Scientist: How does a binder cover a greasy patch on helices while accommodating the charged side chains around it? That is the problem at this site on a bacterial HD domain-containing protein.

The target is: MNNNVETALELALKAHKGQVDKAGKTYIMHPIRVASKFKEDHLIVVALLHDVVEDTDIQLDQIESVFGKEISLAVDGLTRREGETYDEFIVRCSKNRLSRLVKMEDLKDNMDLTRLETICEKDLNRVEKYKKALDYLLSYK

The starting minibinder is: MSIEMISFKEALEIYREAEENYPGVEAYVDENGNLVILAVAEDDKGIYKVKILVDPKANAAIVEKEYLKKPKR

The predicted pose of the binder on its target:
Amino acid sequence: MNNNVETALELALKAHKGQVDKAGKTYIMHPIRVASKFKEDHLIVVALLHDVVEDTDIQLDQIESVFGKEISLAVDGLTRREGETYDEFIVRCSKNRLSRLVKMEDLKDNMDLTRLETICEKDLNRVEKYKKALDYLLSYK
Amino acid sequence: MSIEMISFKEALEIYREAEENYPGVEAYVDENGNLVILAVAEDDKGIYKVKILVDPKANAAIVEKEYLKKPKR
């Protein structure tokens, strides 16, 4: 009973309430777009929740109590740790199946510059970083 | 116009197909905390405008469809 997609959506909507993306649109559409790429409930749930620990007040123990350890470990795998370099973080994402698959779609969504009204140098630098990370995850042995 | 109640998982499939085929999906959160998705989609009956209202408290989505013209050819 701990992989309920609708429960994950409710939590994500509450947690991200009032947040906007770089284009000024409601932030919740990012996790929804990522989740829409999957059919498996575990992946949909992790995708909906993948930024709630990173970007909101939600803690991992709250995720575990509602969704169980498999989901909380996957969300933990998608949450960058203090002192962790970006490359170390990407390597850690690759070691959990749910984290890896969600991160690949997360990167693809974040590389989509067509949603921005104006593209600046920071946007291009981010895309270059994300492309390298995606290439690493795609080549995972 | 038709109106049906579906699961959020079913609404995700409608959204994904709409986004793949038709640009211009819009979304917002209304004053009651409901997610509203406005899109254009297509099924075997034709092209339609769709409003998906997701009520997380009800664990359900309401889909309103308004068919336009049938695709030619």

Colleague: The structures here are computational estimates, as is every gain, loss or neutral effect. Each step changes the best design so far, the parent.

Scientist: What do Y15V and N59K do together? Binder Tyr15 lies against target Met29, Ile32, Arg33 and Ser36, and Asn59 against target Glu6.

Colleague: The design is predicted to bind better and becomes the parent. Val15 keeps Ile32 and Ser36, Lys59 keeps Glu6, and binder Leu12, Val25 and Leu35 gain nonpolar contacts. Closer seating or charge attraction may contribute, but neither change is isolated.

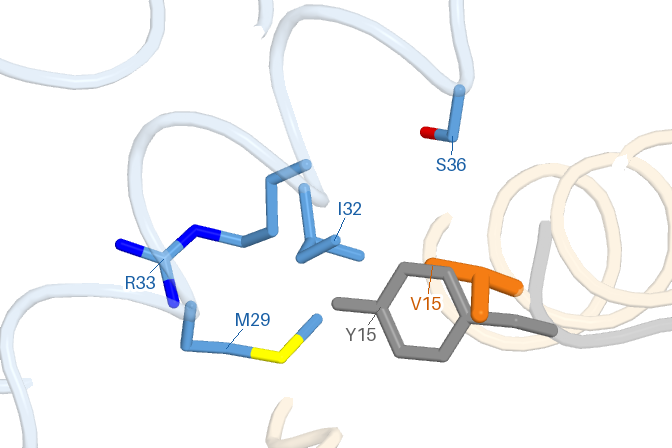
Y15V beside target Met29, Ile32, Arg33 and Ser36, with the old side chain gray, the new orange and the target blue. Throughout, dashed lines are the polar contacts of just the one model drawn; the discussion ignores those that don't recur across predictions.

Scientist: And V50A? Binder Val50, on the fourth strand, has no lasting target contact.

Colleague: The predicted effect is positive, so it is kept. Ala50 has no lasting contact either, and the contacts don't explain the gain.

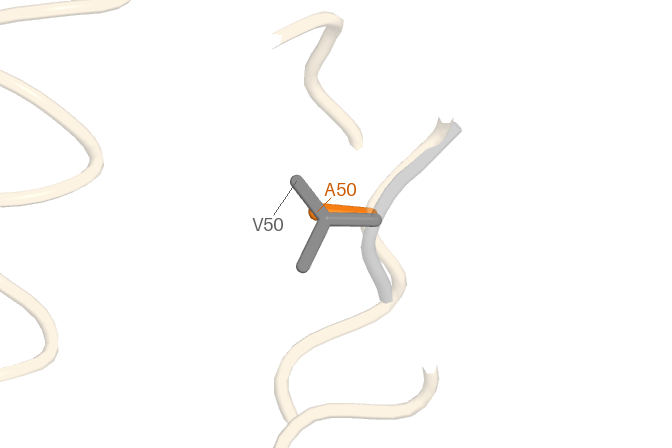
V50A, with no target residue near enough to draw.

Scientist: What about K59F, where binder Lys59 rests against target Glu6?

Colleague: It is predicted to be harmful and is dropped. Phe59 still meets Glu6, but binder Lys57 loses target Glu10. A positive side chain probably suits this acidic edge better.

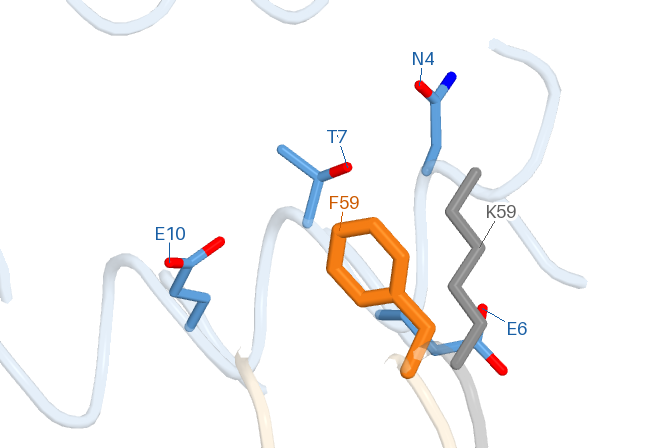
K59F near target Glu6 and Glu10.

Scientist: L35D replaces a binder leucine on the third strand that touches target Leu9, Leu13 and Ile32. What follows?

Colleague: It is predicted to bind far worse, so leucine stays. Asp35 retains only Leu13, and binder Phe8 loses nonpolar contacts too. Burying a carboxylate among hydrocarbons likely costs it water without compensation.

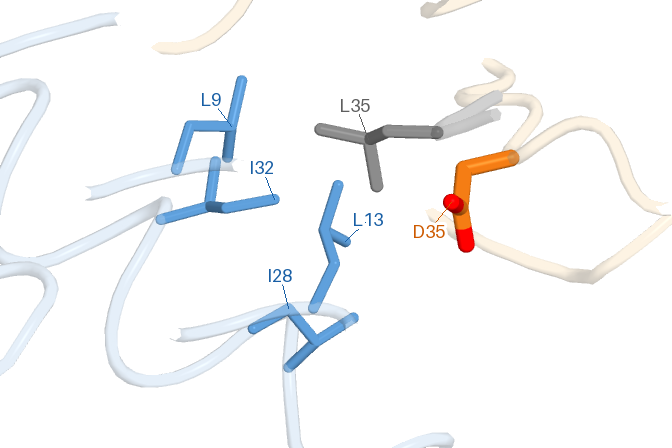
L35D among target Leu9, Leu13, Ile28 and Ile32.

Scientist: How about P56Y with K59S? The binder's loop proline meets target Leu9, Glu10 and Leu13, and its lysine meets Glu6.

Colleague: The pair is computed to be unfavorable and is discarded. Tyr56 loses Leu9, while Ser59 only grazes target Asn3 and Glu6. Lost loop rigidity or lost charge could be responsible.

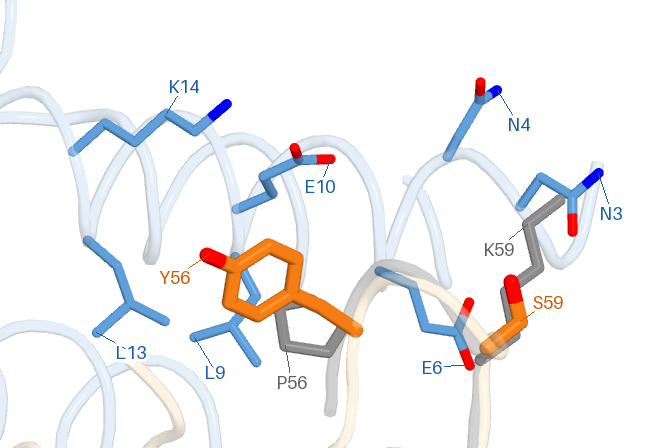
P56Y and K59S near target Glu6, Leu9, Glu10 and Leu13.

Scientist: And K9G with E26K? Binder Lys9 forms a salt bridge with target Asp41 and touches Ile44; binder Glu26 skims target Lys25 and Met29.

Colleague: The predicted effect is strongly negative, and the parent stands. Gly9 has no stable contact, and Lys26 just brushes Met29. Losing the bridge, loosening the helix with glycine or placing a positive charge near Lys25 could each matter.

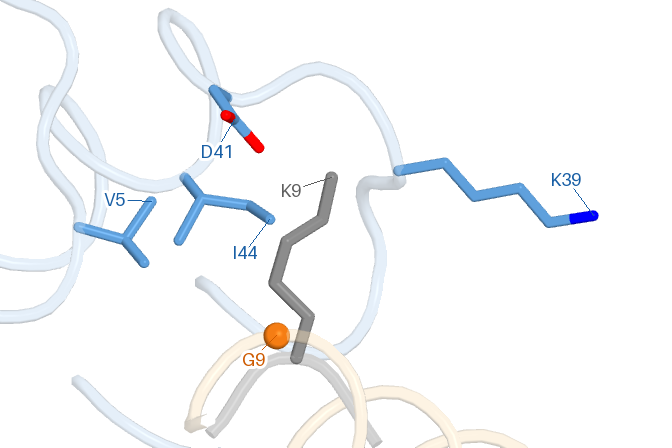
K9G near target Lys39, Asp41 and Ile44.

Scientist: What of F8L with K59P? Binder Phe8 contacts target Val5, Glu6, Leu9, Ile32 and Leu48, and Lys59 contacts Glu6.

Colleague: This design is predicted to bind worse and is set aside. Leu8 keeps only Glu6 and Leu9, and Pro59 hardly reaches Glu6. Leucine may fill the space less well, or proline may disturb the strand while removing a charge.

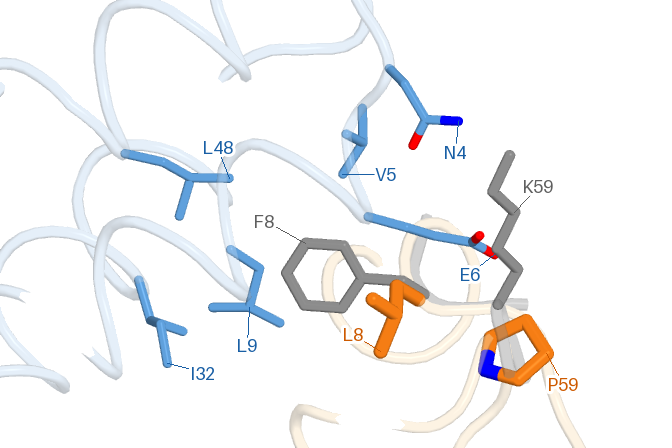
F8L and K59P near target Val5, Glu6, Leu9, Ile32 and Leu48.

Scientist: And F8W alone, starting from those same phenylalanine contacts?

Colleague: It is computed to be unfavorable, so Phe8 remains. Trp8 meets target Glu6, Leu9 and Ile32, but binder Val15 and Leu35 lose Ile32. The larger ring may fit awkwardly and displace its neighbors.

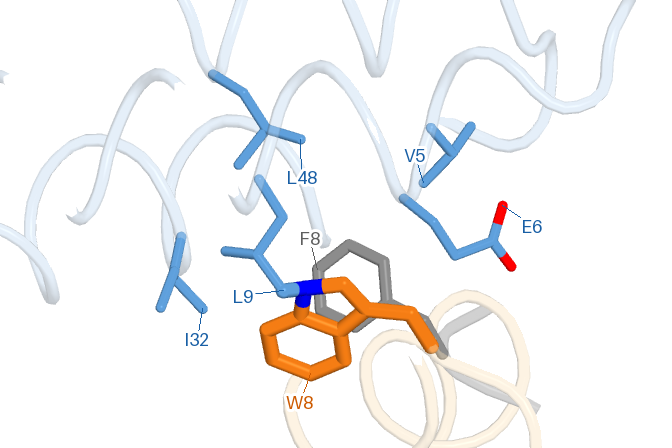
F8W among target Val5, Glu6, Leu9, Ile32 and Leu48.

Scientist: What does A27G do? Binder Ala27, on the second strand, sits against target Met29.

Colleague: It is predicted to be helpful and carries forward. Gly27 only skims target Thr26 and Met29, while binder Ile37 now reaches Met29. Removing the methyl may let the sheet settle differently, though some other nonpolar contacts disappear.

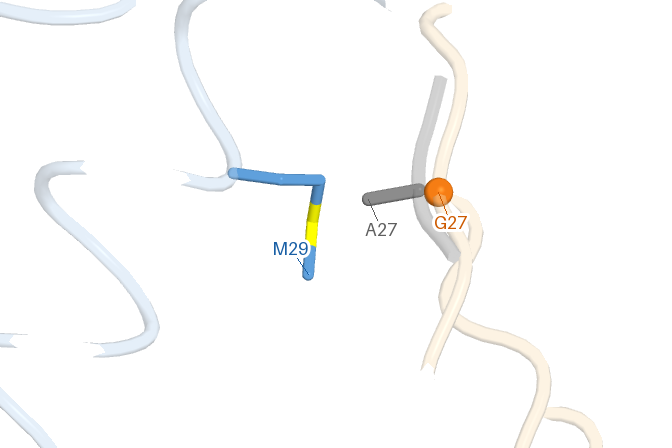
A27G beside target Met29.

Scientist: And V29I? Binder Val29 lightly brushes target Leu13, Thr26 and Ile28.

Colleague: It is predicted to be harmless, without clear benefit, so the parent stays. Ile29 grazes only Thr26, and binder Ile37 gains target Ile32. This position seems peripheral.

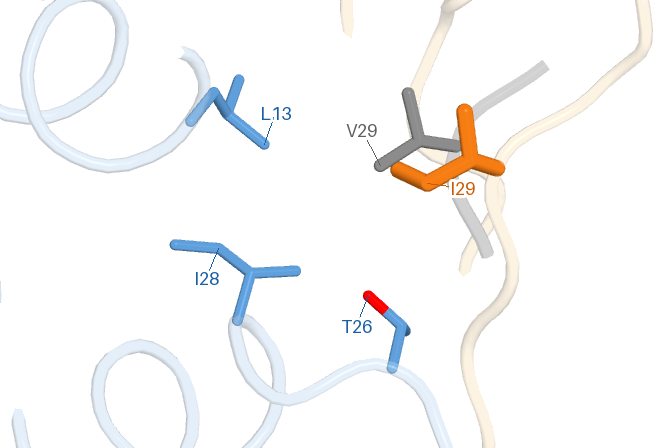
V29I near target Leu13, Thr26 and Ile28.

Scientist: What if that valine changes through V29M, together with L35F? Binder Leu35 now touches target Leu13 and Ile32.

Colleague: The predicted effect is negative, and neither is kept. Binder Met29 skims Leu13, Phe35 adds target Ile28 and Met29, and binder Gly27 gains a backbone hydrogen bond to target Thr26. However, binder Phe8 and Ile37 lose contacts, so the ring may crowd its neighbors, though methionine could also be responsible.

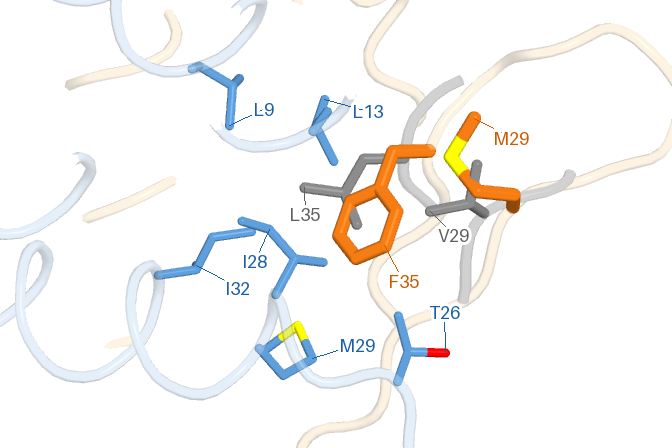
L35F and V29M near target Leu13, Thr26, Ile28, Met29 and Ile32.

Scientist: How does L12A fare? Leu12, on the binder's helix, lies against target Ala35, Ser36 and Ile44.

Colleague: It is computed to be highly unfavorable and is dropped. Ala12 reaches only Ser36, probably leaving a nonpolar hollow unfilled.

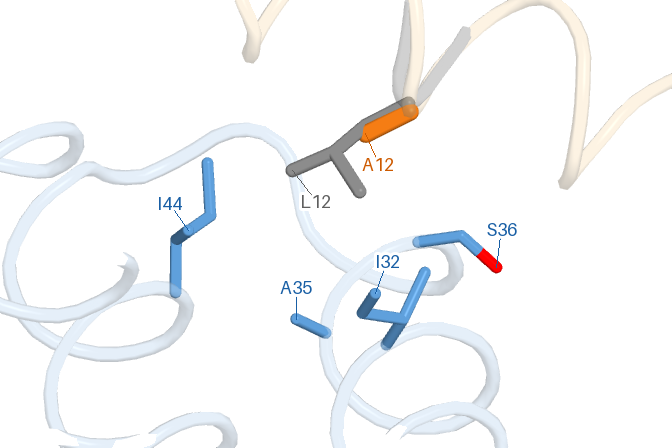
L12A near target Ala35, Ser36 and Ile44.

Scientist: And L12I at that same leucine, with R16Q? Binder Arg16 touches target Ser36 and sits near the positive Lys39.

Colleague: The pair is predicted to bind worse, leaving the parent unchanged. Gln16 hydrogen-bonds to the backbone of Ser36, and binder Lys59 gains a salt bridge to target Glu10, but Ile12 loses Ala35 and Ile44. That echoes alanine and suggests leucine's shape matters, although this step doesn't separate the changes.

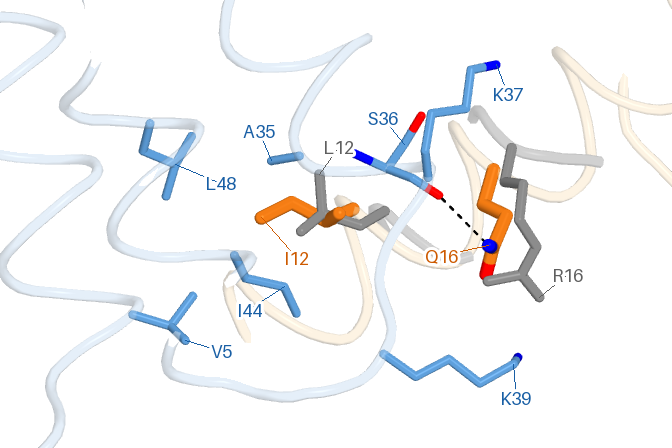
L12I and R16Q near target Ala35, Ser36, Lys39 and Ile44.

Scientist: What about A11M? Ala11, on the binder's helix, makes no persistent target contact.

Colleague: It is computed to be favorable and joins the parent. Met11 only brushes target Leu9, but binder Val15 regains target Ile32, and binder Val25 meets target Met29 and Arg33. Binder Phe8 meanwhile loses Val5, Ile32 and Leu48. The benefit may come indirectly from repacking.

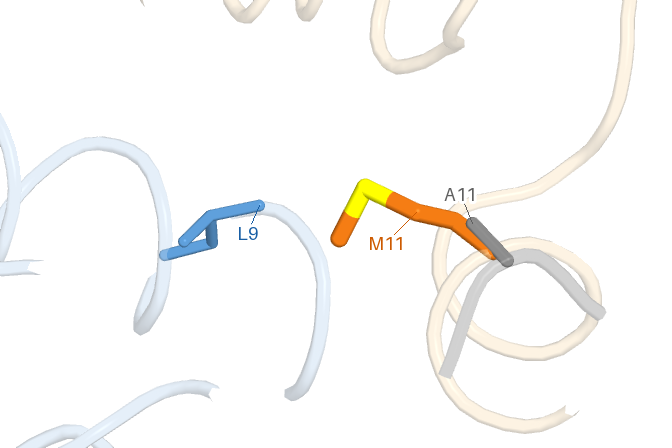
A11M beside target Leu9.

Scientist: And F8N, with binder Phe8 now against target Glu6 and Leu9?

Colleague: It is predicted to be harmful, so phenylalanine stays. Asn8 keeps both partners and adds hydrogen bonding to Glu6, while binder Leu12 trades target Ile44 for Ile32. Polar bonds apparently don't replace a well-fitting nonpolar ring.

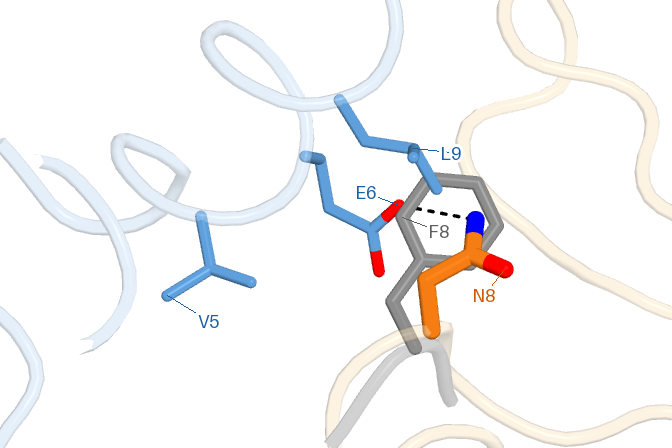
F8N near target Val5, Glu6 and Leu9.

Scientist: What happens with I37L? Binder Ile37, on the third strand, contacts target Met29 and Ile32.

Colleague: The predicted effect is about neutral, and it isn't adopted. Leu37 keeps Met29 but not Ile32, suggesting some tolerance for nonpolar shape here.

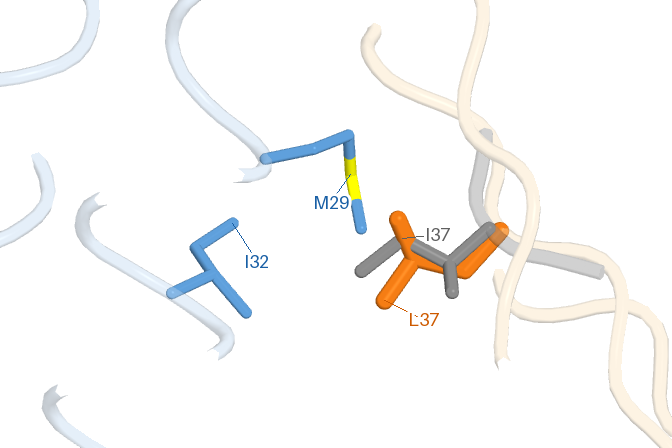
I37L beside target Met29 and Ile32.

Scientist: Which design is best overall?

Colleague: The one carrying A11M, Y15V, A27G, V50A and N59K. It is predicted to bind far better than the start, with a confidently modelled interface.

Its sequence is: MSIEMISFKEMLEIVREAEENYPGVEGYVDENGNLVILAVAEDDKGIYKAKILVDPKAKAAIVEKEYLKKPKR

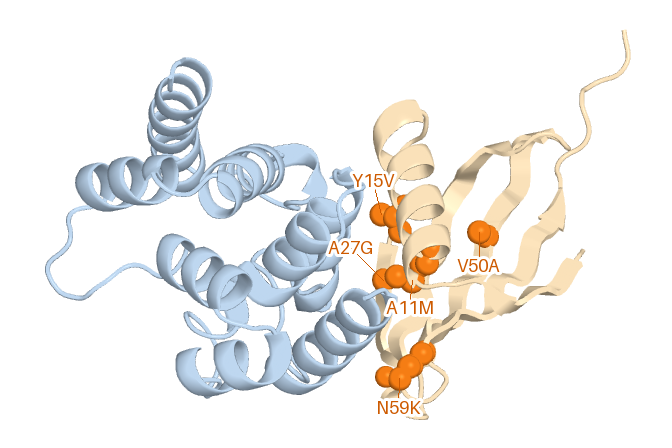
The final complex, with the target pale blue, the binder pale orange and side chains that differ from the start as orange spheres.

Scientist: So what does this target want from a binder?

Colleague: The predictions favor a nonpolar center with closely fitted shapes. On the binder's helix, that means Phe8 against target Glu6 and Leu9, and Leu12 against target Ala35, Ser36 and Ile44. On its sheet, Leu35 covers target Leu13, Ile28 and Met29, while isoleucine or leucine serves at position 37. They also favor glycine at binder position 27, methionine at 11 and, for unclear reasons, alanine at 50.

At the rim, they favor binder lysines facing target acids: Lys59 by Glu6 and probably Lys9 by Asp41. Support for binder Lys9, Val15 and Pro56 comes only from paired changes. They disfavor a buried acid at position 35, a small side chain at 12, tryptophan or asparagine at 8, and phenylalanine at 59. Extra contacts or hydrogen bonds alone don't ensure better predicted binding.